# Designing a minibinder for a Rhodobacterales host attachment protein

This site on a host attachment protein from Rhodobacterales mixes hydrophobic side chains, acidic and basic patches, and exposed backbone. A binder has to cover the oily parts while compensating the polar groups that it cuts off from water.

Target sequence: MKPIKTLVLLADDAEARLFENHGPGKGLTEIEDLAVSVLGDKAGSGFADRTGRNSAAPGMAQHGVADQAEAEDDQSRKAFVRAVLAETEGRFADGGFDRFVIAAAPRTLGVLREQMPAALKKALVVDVAKDYLKLTAAEVVEHLADEIVL

The starting design, a helical minibinder of 74 residues: MSDELRRLFGEFIAEAERRGDLDRGDPMNYADFFQTFVADLAGGFDAPDYQRFRREYKMRDVLADLRQYLREQQ

Computed backbone of the complex, before any changes:
Amino acid sequence: MKPIKTLVLLADDAEARLFENHGPGKGLTEIEDLAVSVLGDKAGSGFADRTGRNSAAPGMAQHGVADQAEAEDDQSRKAFVRAVLAETEGRFADGGFDRFVIAAAPRTLGVLREQMPAALKKALVVDVAKDYLKLTAAEVVEHLADEIVL
Amino acid sequence: MSDELRRLFGEFIAEAERRGDLDRGDPMNYADFFQTFVADLAGGFDAPDYQRFRREYKMRDVLADLRQYLREQQ
């Protein structure tokens, strides 16, 4: 019988880290080849480049600029989250994981839950509306200990 | 351990036996599937009964209780 495997995603709007656990008390090992750099292309291919200048160009209605900038920020956030979830789902399937855990800043968590693929939804056992990106693996284990034993 | 947990542990073990999982490995290994079992029984992660379970119980205590329950069955 194989050990239970848990995949843990930590995220905000700009970063994501993946960890794996191979059984209770085994701790977390970071998956360091996450292709977040492919997703989190810098400002050069981000919101400003993709839209050039927002609709604030001369001859355009000024009252629409803030709405379009906000919509483009939302689309960029959703695009980042979608790419993170696609990478996460691929690793979940390929790694033979049994359980899924998310910890993310509240707004990021909301978008993650909205766009989560069915395979990850089915395996989800814990979500936490906290940004743990600055924590060490050991600190993440302790902060999650009442929710899941890693 | 609460009466609720004892009933859930019994249901979990019965399901594991029905699947043949108890015959193949250390019972303590699949105890970690208990959390997923509770979520599934409640109707999924977003089910109110699962979310209440998460608020009411600490998993480190639940797993300790499950280990004790399994020893009592041995």
């Amino acid at each position: 019988m194989k050990p239970i495997k848990t995949l843990v995603l930590l995220a905000d709007d700009a970063e994501a880290r993946l960890f794996e656990n191979h059984g209770p008390g085994k701790g977390l090992t970071e998956i360091e080849d996450l292709a977040v750099s492919v997703l989190g292309d810098k400002a050069g291919s981000g919101f400003a480049d993709r839209t050039g200048r927002n609709s604030a160009a001369p001859g355009m209605a000024q009252h629409g600029v803030a709405d379009q900038a906000e919509a483009e920020d939302d689309q960029s956030r959703k695009a980042f989250v979608r790419a993170v979830l696609a990478e996460t789902e691929g690793r979940f399937a390929d790694g033979g994981f049994d359980r899924f855990v998310i910890a993310a800043a509240p707004r990021t968590l909301g978008v993650l839950r909205e766009q989560m693929p069915a395979a990850l939804k089915k395996a989800l056992v814990v979500d936490v509306a906290k940004d743990y990106l600055k924590l060490t693996a050991a600190e993440v284990v302790e902060h999650l200990a009442d929710e899941i034993v890693l | 351990m609460s009466d609720e947990l004892r009933r859930l542990f019994g249901e979990f073990i019965a399901e594991a036996e029905r699947r043949g999982d108890l015959d193949r490995g250390d019972p303590m290994n699949y105890a970690d599937f208990f959390q997923t079992f509770v979520a599934d029984l409640a109707g999924g992660f977003d089910a109110p009964d699962y979310q209440r379970f998460r608020r009411e119980y600490k998993m480190r205590d639940v797993l300790a209780d499950l280990r004790q329950y399994l020893r009592e069955q041995q």

All structures and binding outcomes here are computed, and none is measured. Each candidate makes one replacement in the binder that is the current lead, initially the starting design.

## Candidate 1: M59P

Binder M59, in helix 4, makes a backbone-to-backbone hydrogen bond with target D146 and rests against target E147 and I148. According to the structural model, M59P decreases binding. Proline still touches these residues, but the hydrogen bond disappears, probably because proline has no amide hydrogen to donate.

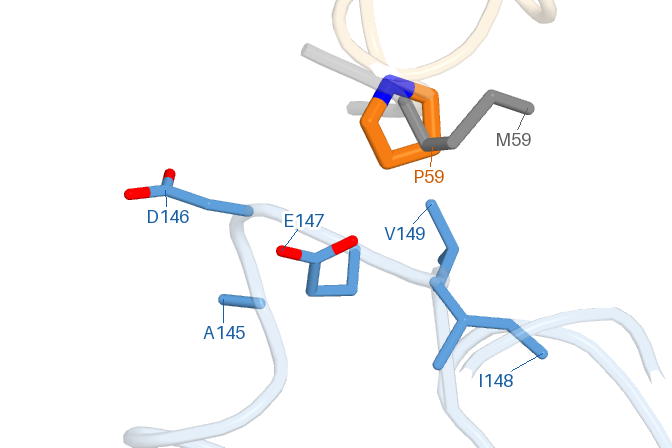
M59P beside target D146, E147 and I148, with the old side chain gray, the new one orange and target residues blue. Here and below, any dashes link polar atoms that lie close in one sampled model; the text goes by what most predictions agree on, which may be fewer bonds.

## Candidate 2: R60K

Binder R60, in helix 4, forms salt bridges with target E142 and D146. With R60K, predicted binding weakens sharply. Lysine keeps only the D146 bridge, and binder F45 loses some of its packing. Arginine's longer reach and broader charged group may be what spans these acids.

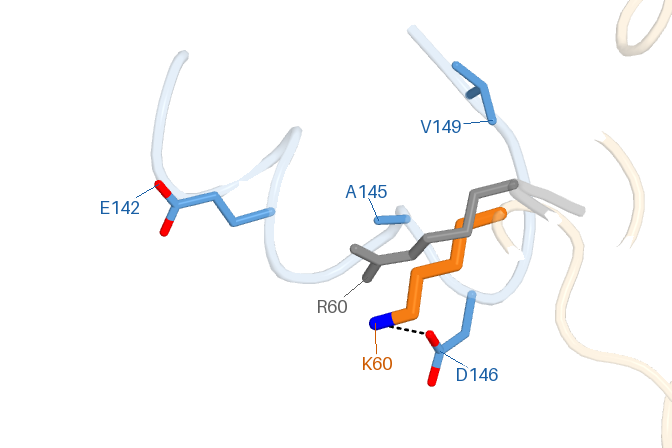
R60K beside target E142 and D146.

## Candidate 3: Y50L

Binder Y50, in helix 3, hydrogen-bonds to the backbone of target V125. Think of Y50L as a downgrade to predicted binding. Leucine finds no lasting contact, and binder Q35 shifts its hydrogen bond from target E147 to V149. Losing tyrosine's reach and hydroxyl is the likely cost.

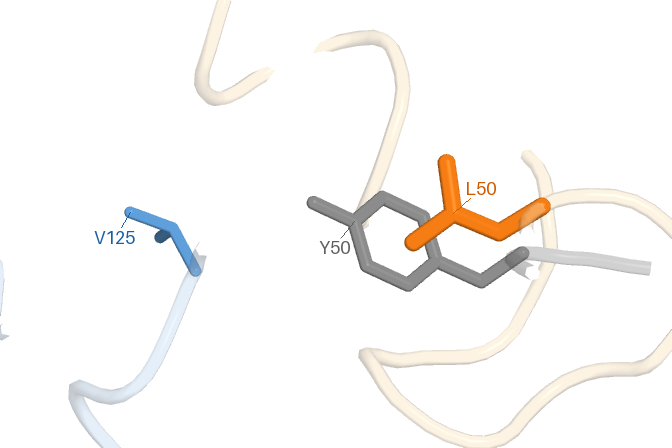
Y50L beside target V125.

## Candidate 4: D32A

Binder D32, in helix 2, lies against target I4, P24 and R99, and its backbone hydrogen-bonds to R99. When it comes to D32A, modelled binding gets better. Alanine touches only target I4, and binder L63 leaves target V149, but binder N29 now meets target P3 and hydrogen-bonds to the backbone of target K2 and I4. A smaller side chain may let this helix settle against the target's N-terminus. D32A becomes the current lead.

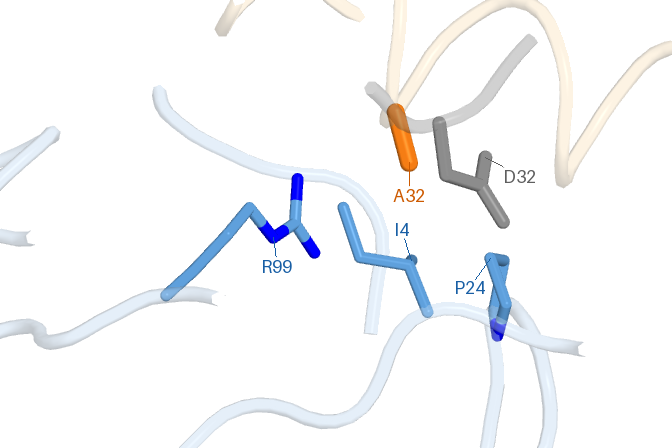
D32A beside target I4, P24 and R99.

## Candidate 5: Q35G

Binder Q35, in helix 2, hydrogen-bonds to target R99 and the backbone of target E147. For Q35G, predicted binding goes down. Glycine holds no steady contact, so the missing hydrogen bonds probably matter, and its flexibility may also loosen the helix.

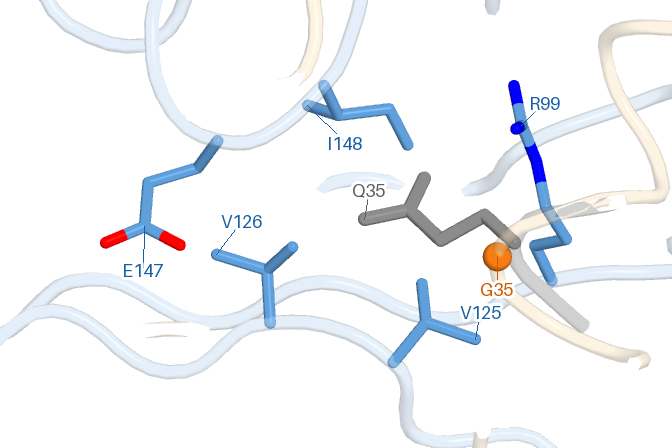
Q35G beside target R99 and E147.

## Candidate 6: M59I

Binder M59 pairs its backbone with that of target D146 while leaning on target E147 and I148. In the M59I variant, binding is predicted to be about as strong as in the current lead. Isoleucine keeps the hydrogen bond and lies along target D146 through V149. Together with the proline result, this suggests that the backbone bond matters more than the exact hydrophobic side chain. Methionine stays.

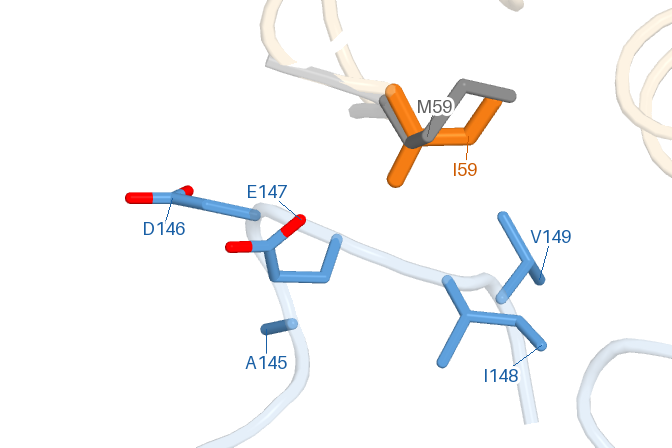
M59I beside target A145 through V149.

## Candidate 7: R54N

Binder R54, in helix 3, forms salt bridges with target D127 and E147 and hydrogen-bonds to the D127 backbone. According to the structural model, R54N greatly decreases binding. Asparagine only grazes target V126 and E147, and binder F45 loses target V126 and D127. A short, neutral side chain apparently cannot link the acids.

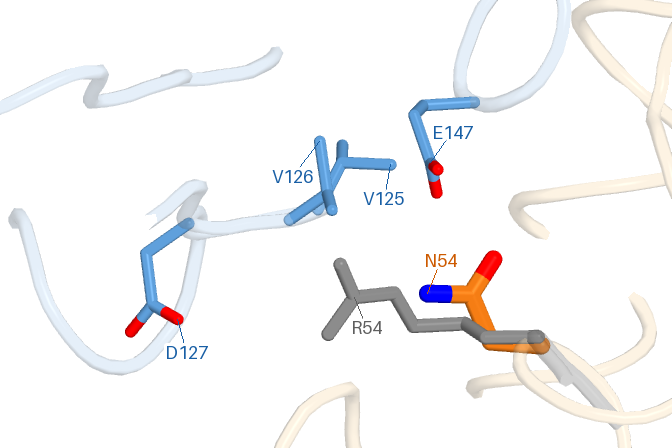
R54N beside target V126, D127 and E147.

## Candidate 8: R54V

Valine now replaces the same binder arginine between target D127 and E147. With R54V, computed binding weakens. Valine rests on target V126 but supplies neither the salt bridges nor the hydrogen bond. That hydrophobic contact, with added packing by binder M28 and Q35, may explain why it costs less than asparagine.

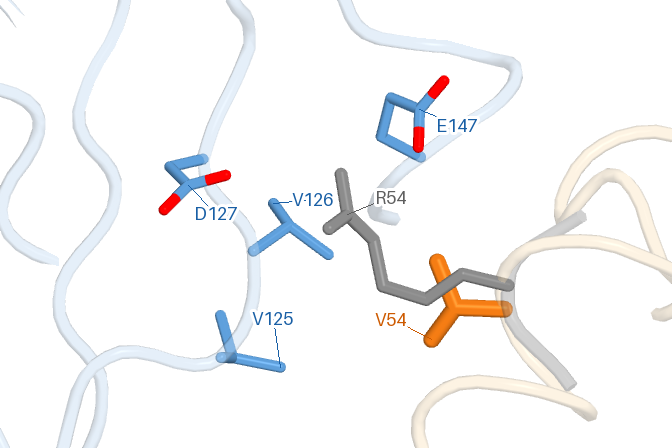
R54V beside target V126, D127 and E147.

## Candidate 9: D23N

Binder D23 sits in a loop and only brushes target M1. Think of D23N as roughly neutral for predicted binding. Asparagine makes no persistent contact, which suggests that this peripheral charge contributes little. The current lead keeps aspartate.

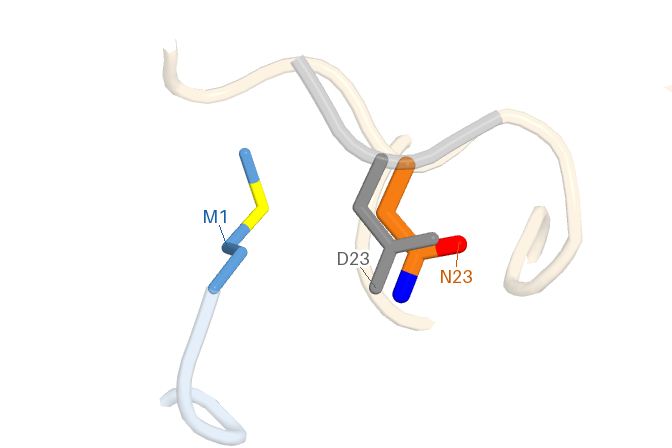
D23N beside target M1.

## Candidate 10: A32L

Binder A32 touches only target I4. When it comes to A32L, modelled binding gets much worse. Leucine reaches target I4, P24 and I148, while binder N29 loses target P3. The bulk may hold helix 2 out of its preferred position despite the added contact.

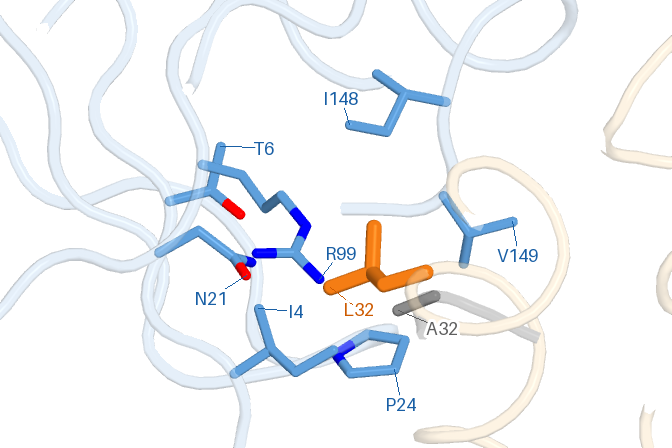
A32L beside target I4, P24 and I148.

## Candidate 11: Y50I

In the current lead, binder Y50 both lies against target V125 and hydrogen-bonds to its backbone. For Y50I, predicted binding goes down steeply. Isoleucine keeps neither interaction. Like leucine, it lacks a hydroxyl and is probably too short to reach the target strand.

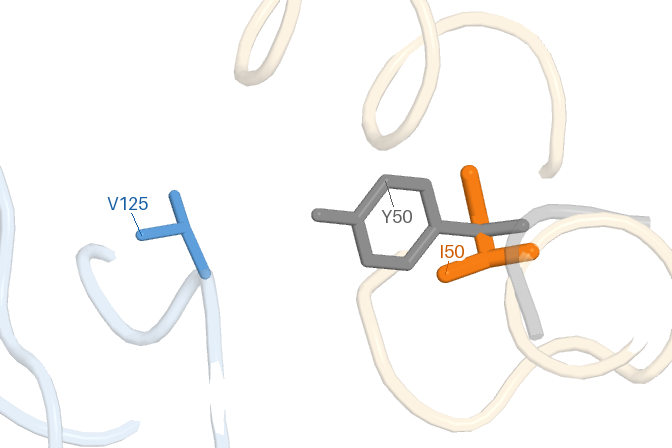
Y50I beside target V125.

## Candidate 12: F45M

Binder F45 extends from a loop across target L124, V125, V126 and D127. In the F45M variant, predicted binding is far weaker than in the current lead. The variant cannot be placed reliably on the target, so its contacts are unknown. The flat, rigid ring may provide an anchor that flexible methionine cannot.

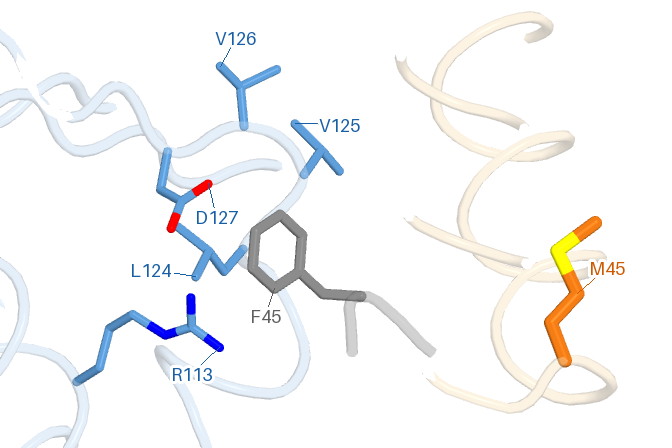
F45M, with the variant laid onto the earlier design's pose, beside target R113 and L124 through D127.

## Candidate 13: K58S

Binder K58, in the loop before helix 4, leans on target D146. According to the structural model, K58S leaves binding essentially unaffected. Serine keeps that contact and adds a hydrogen bond to it, but binder D21 and F45 lose some packing, perhaps offsetting the gain. Lysine stays.

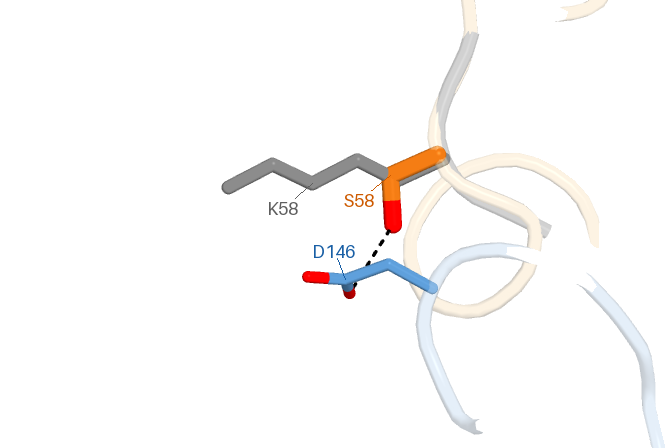
K58S beside target D146.

## Candidate 14: Q35Y

Binder Q35 links target R99 and the target E147 backbone through hydrogen bonds. With Q35Y, expected binding weakens greatly. The binder adopts a different pose, in which tyrosine merely skims target A86. The ring probably does not fit where glutamine sits.

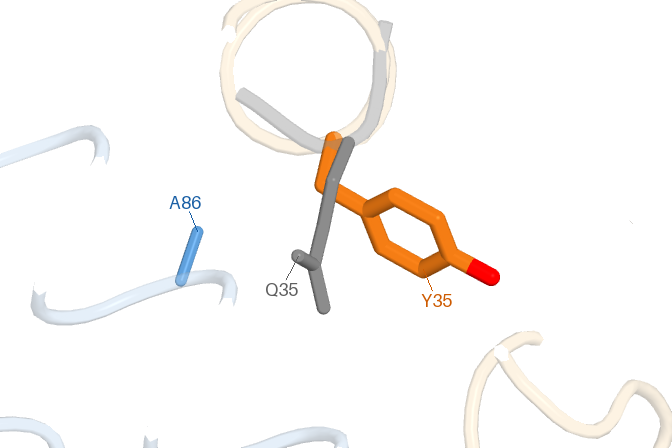
Q35Y beside target A86, with the old binder laid onto the new pose.

## Candidate 15: Y30M

Binder Y30, in helix 2, rests against target M1. Think of Y30M as an upgrade to predicted binding. The new methionine hardly touches target M1, while binder Q35 gains contact with target V125 and binder F45 loses target V126. These contacts do not clearly explain the gain. The current lead becomes D32A+Y30M.

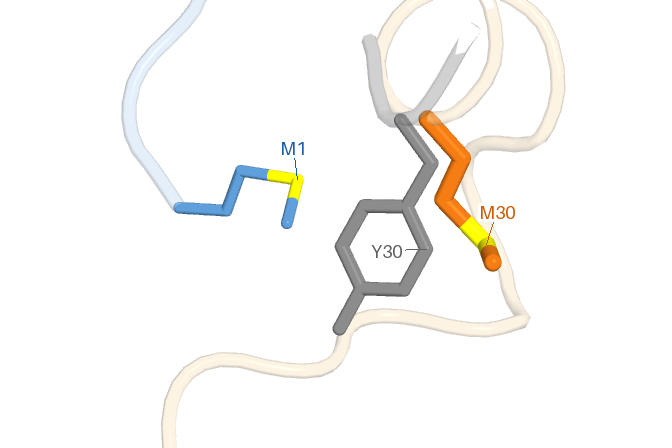
Y30M beside target M1.

## Candidate 16: A32L

Binder A32 still touches only target I4, now with Y30M in place. As for A32L in this setting, modelled binding gets worse. Leucine adds target P24 and V149, and its backbone hydrogen-bonds to target R99, while binder Q35 loses target V125. Crowding again seems to outweigh the extra contact.

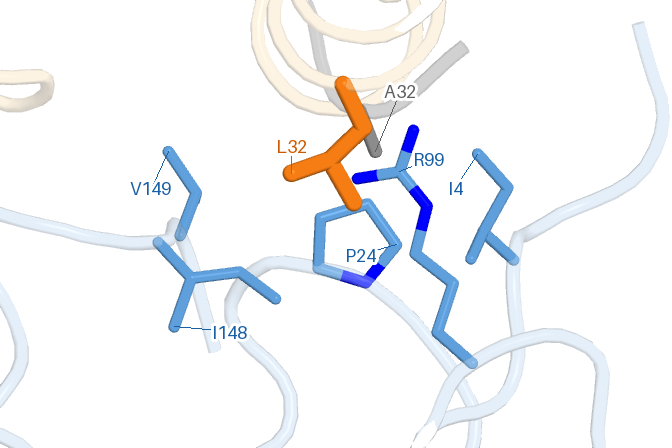
A32L beside target I4, P24, R99 and V149.

## Candidate 17: F33W

Binder F33, in helix 2, sits against target M1 and I4. For F33W, predicted binding goes up. Tryptophan keeps both, extends to target K2 and D98, and hydrogen-bonds to the K2 backbone. Binder M30 also settles onto target M1. The indole likely suits this spot by combining a broader surface with a hydrogen-bond donor. The current lead becomes D32A+Y30M+F33W.

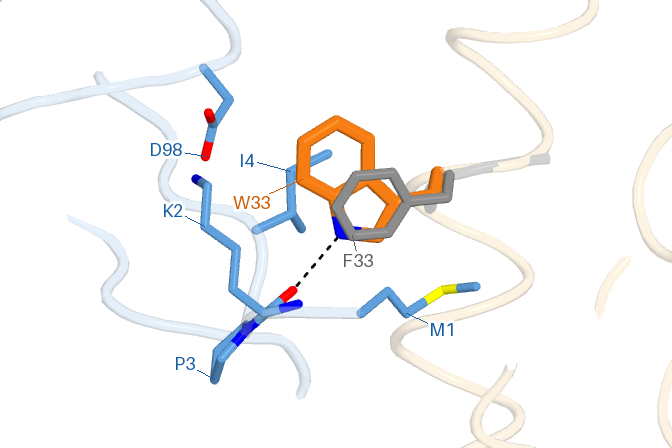
F33W beside target M1, K2, I4 and D98.

## Candidate 18: D21F

Binder D21, in a loop, touches target M1 and hydrogen-bonds to its backbone through both main chain and side chain. In the D21F variant, computed binding is about as strong as in the current lead. Phenylalanine keeps the packing and the main-chain bond, suggesting that the side-chain bond is dispensable. Aspartate stays.

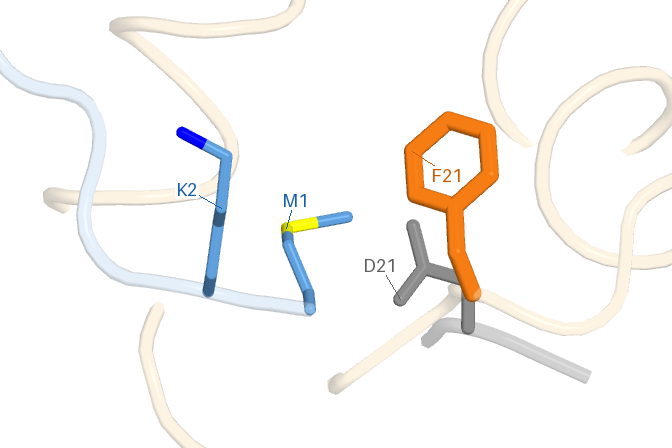
D21F beside target M1 and K2.

## Candidate 19: D46Y

Binder D46, in a loop, forms a salt bridge with target R113. According to the structural model, D46Y leaves binding about the same. Tyrosine lies against target R113, K121 and L124, and that packing plausibly compensates for the lost charge pair. The replacement is not carried forward.

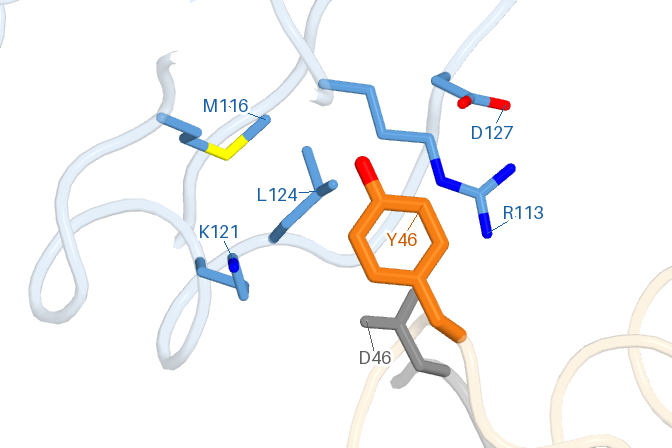
D46Y beside target R113, K121 and L124.

## The final design: D32A+Y30M+F33W

The best design overall is D32A+Y30M+F33W, with every replacement in helix 2. It is predicted to bind far better than the starting design, and its interface is modelled with confidence.

Final sequence: MSDELRRLFGEFIAEAERRGDLDRGDPMNMAAWFQTFVADLAGGFDAPDYQRFRREYKMRDVLADLRQYLREQQ

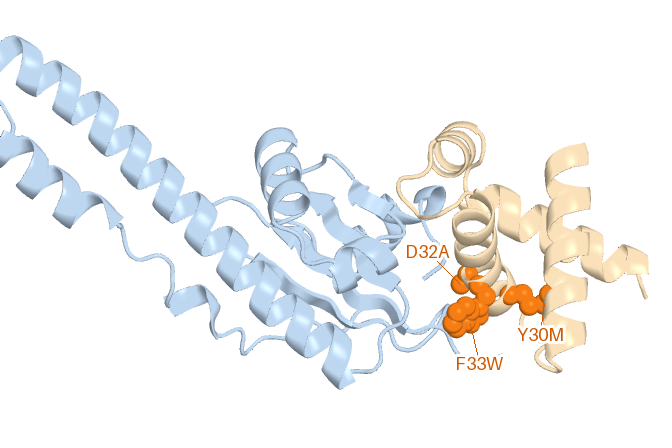
The final complex, with the target pale blue, the binder pale orange and side chains that differ from the start as orange spheres.

## What this target wants from a binder

Along the target's L124 to D127 stretch and its acidic helix, the predictions favor an aromatic ring at binder F45, a long hydrogen-bonding side chain at binder Y50, and arginines at binder positions 54 and 60. They also favor glutamine at binder position 35 to reach the target E147 backbone, and a hydrophobic residue with a free backbone NH at binder position 59 to pair with target D146.

At the target's N-terminus, they favor small alanine at binder position 32 and tryptophan at 33, with methionine preferred to tyrosine at 30 for unclear reasons. Binder positions 21, 23, 46 and 58 each tolerate the one replacement tried.

The predictions argue against proline at binder position 59, leucine or aspartate at 32, glycine or tyrosine at 35, and the nonaromatic replacements tried at 45 and 50. They also disfavor giving up either arginine, even for lysine at position 60.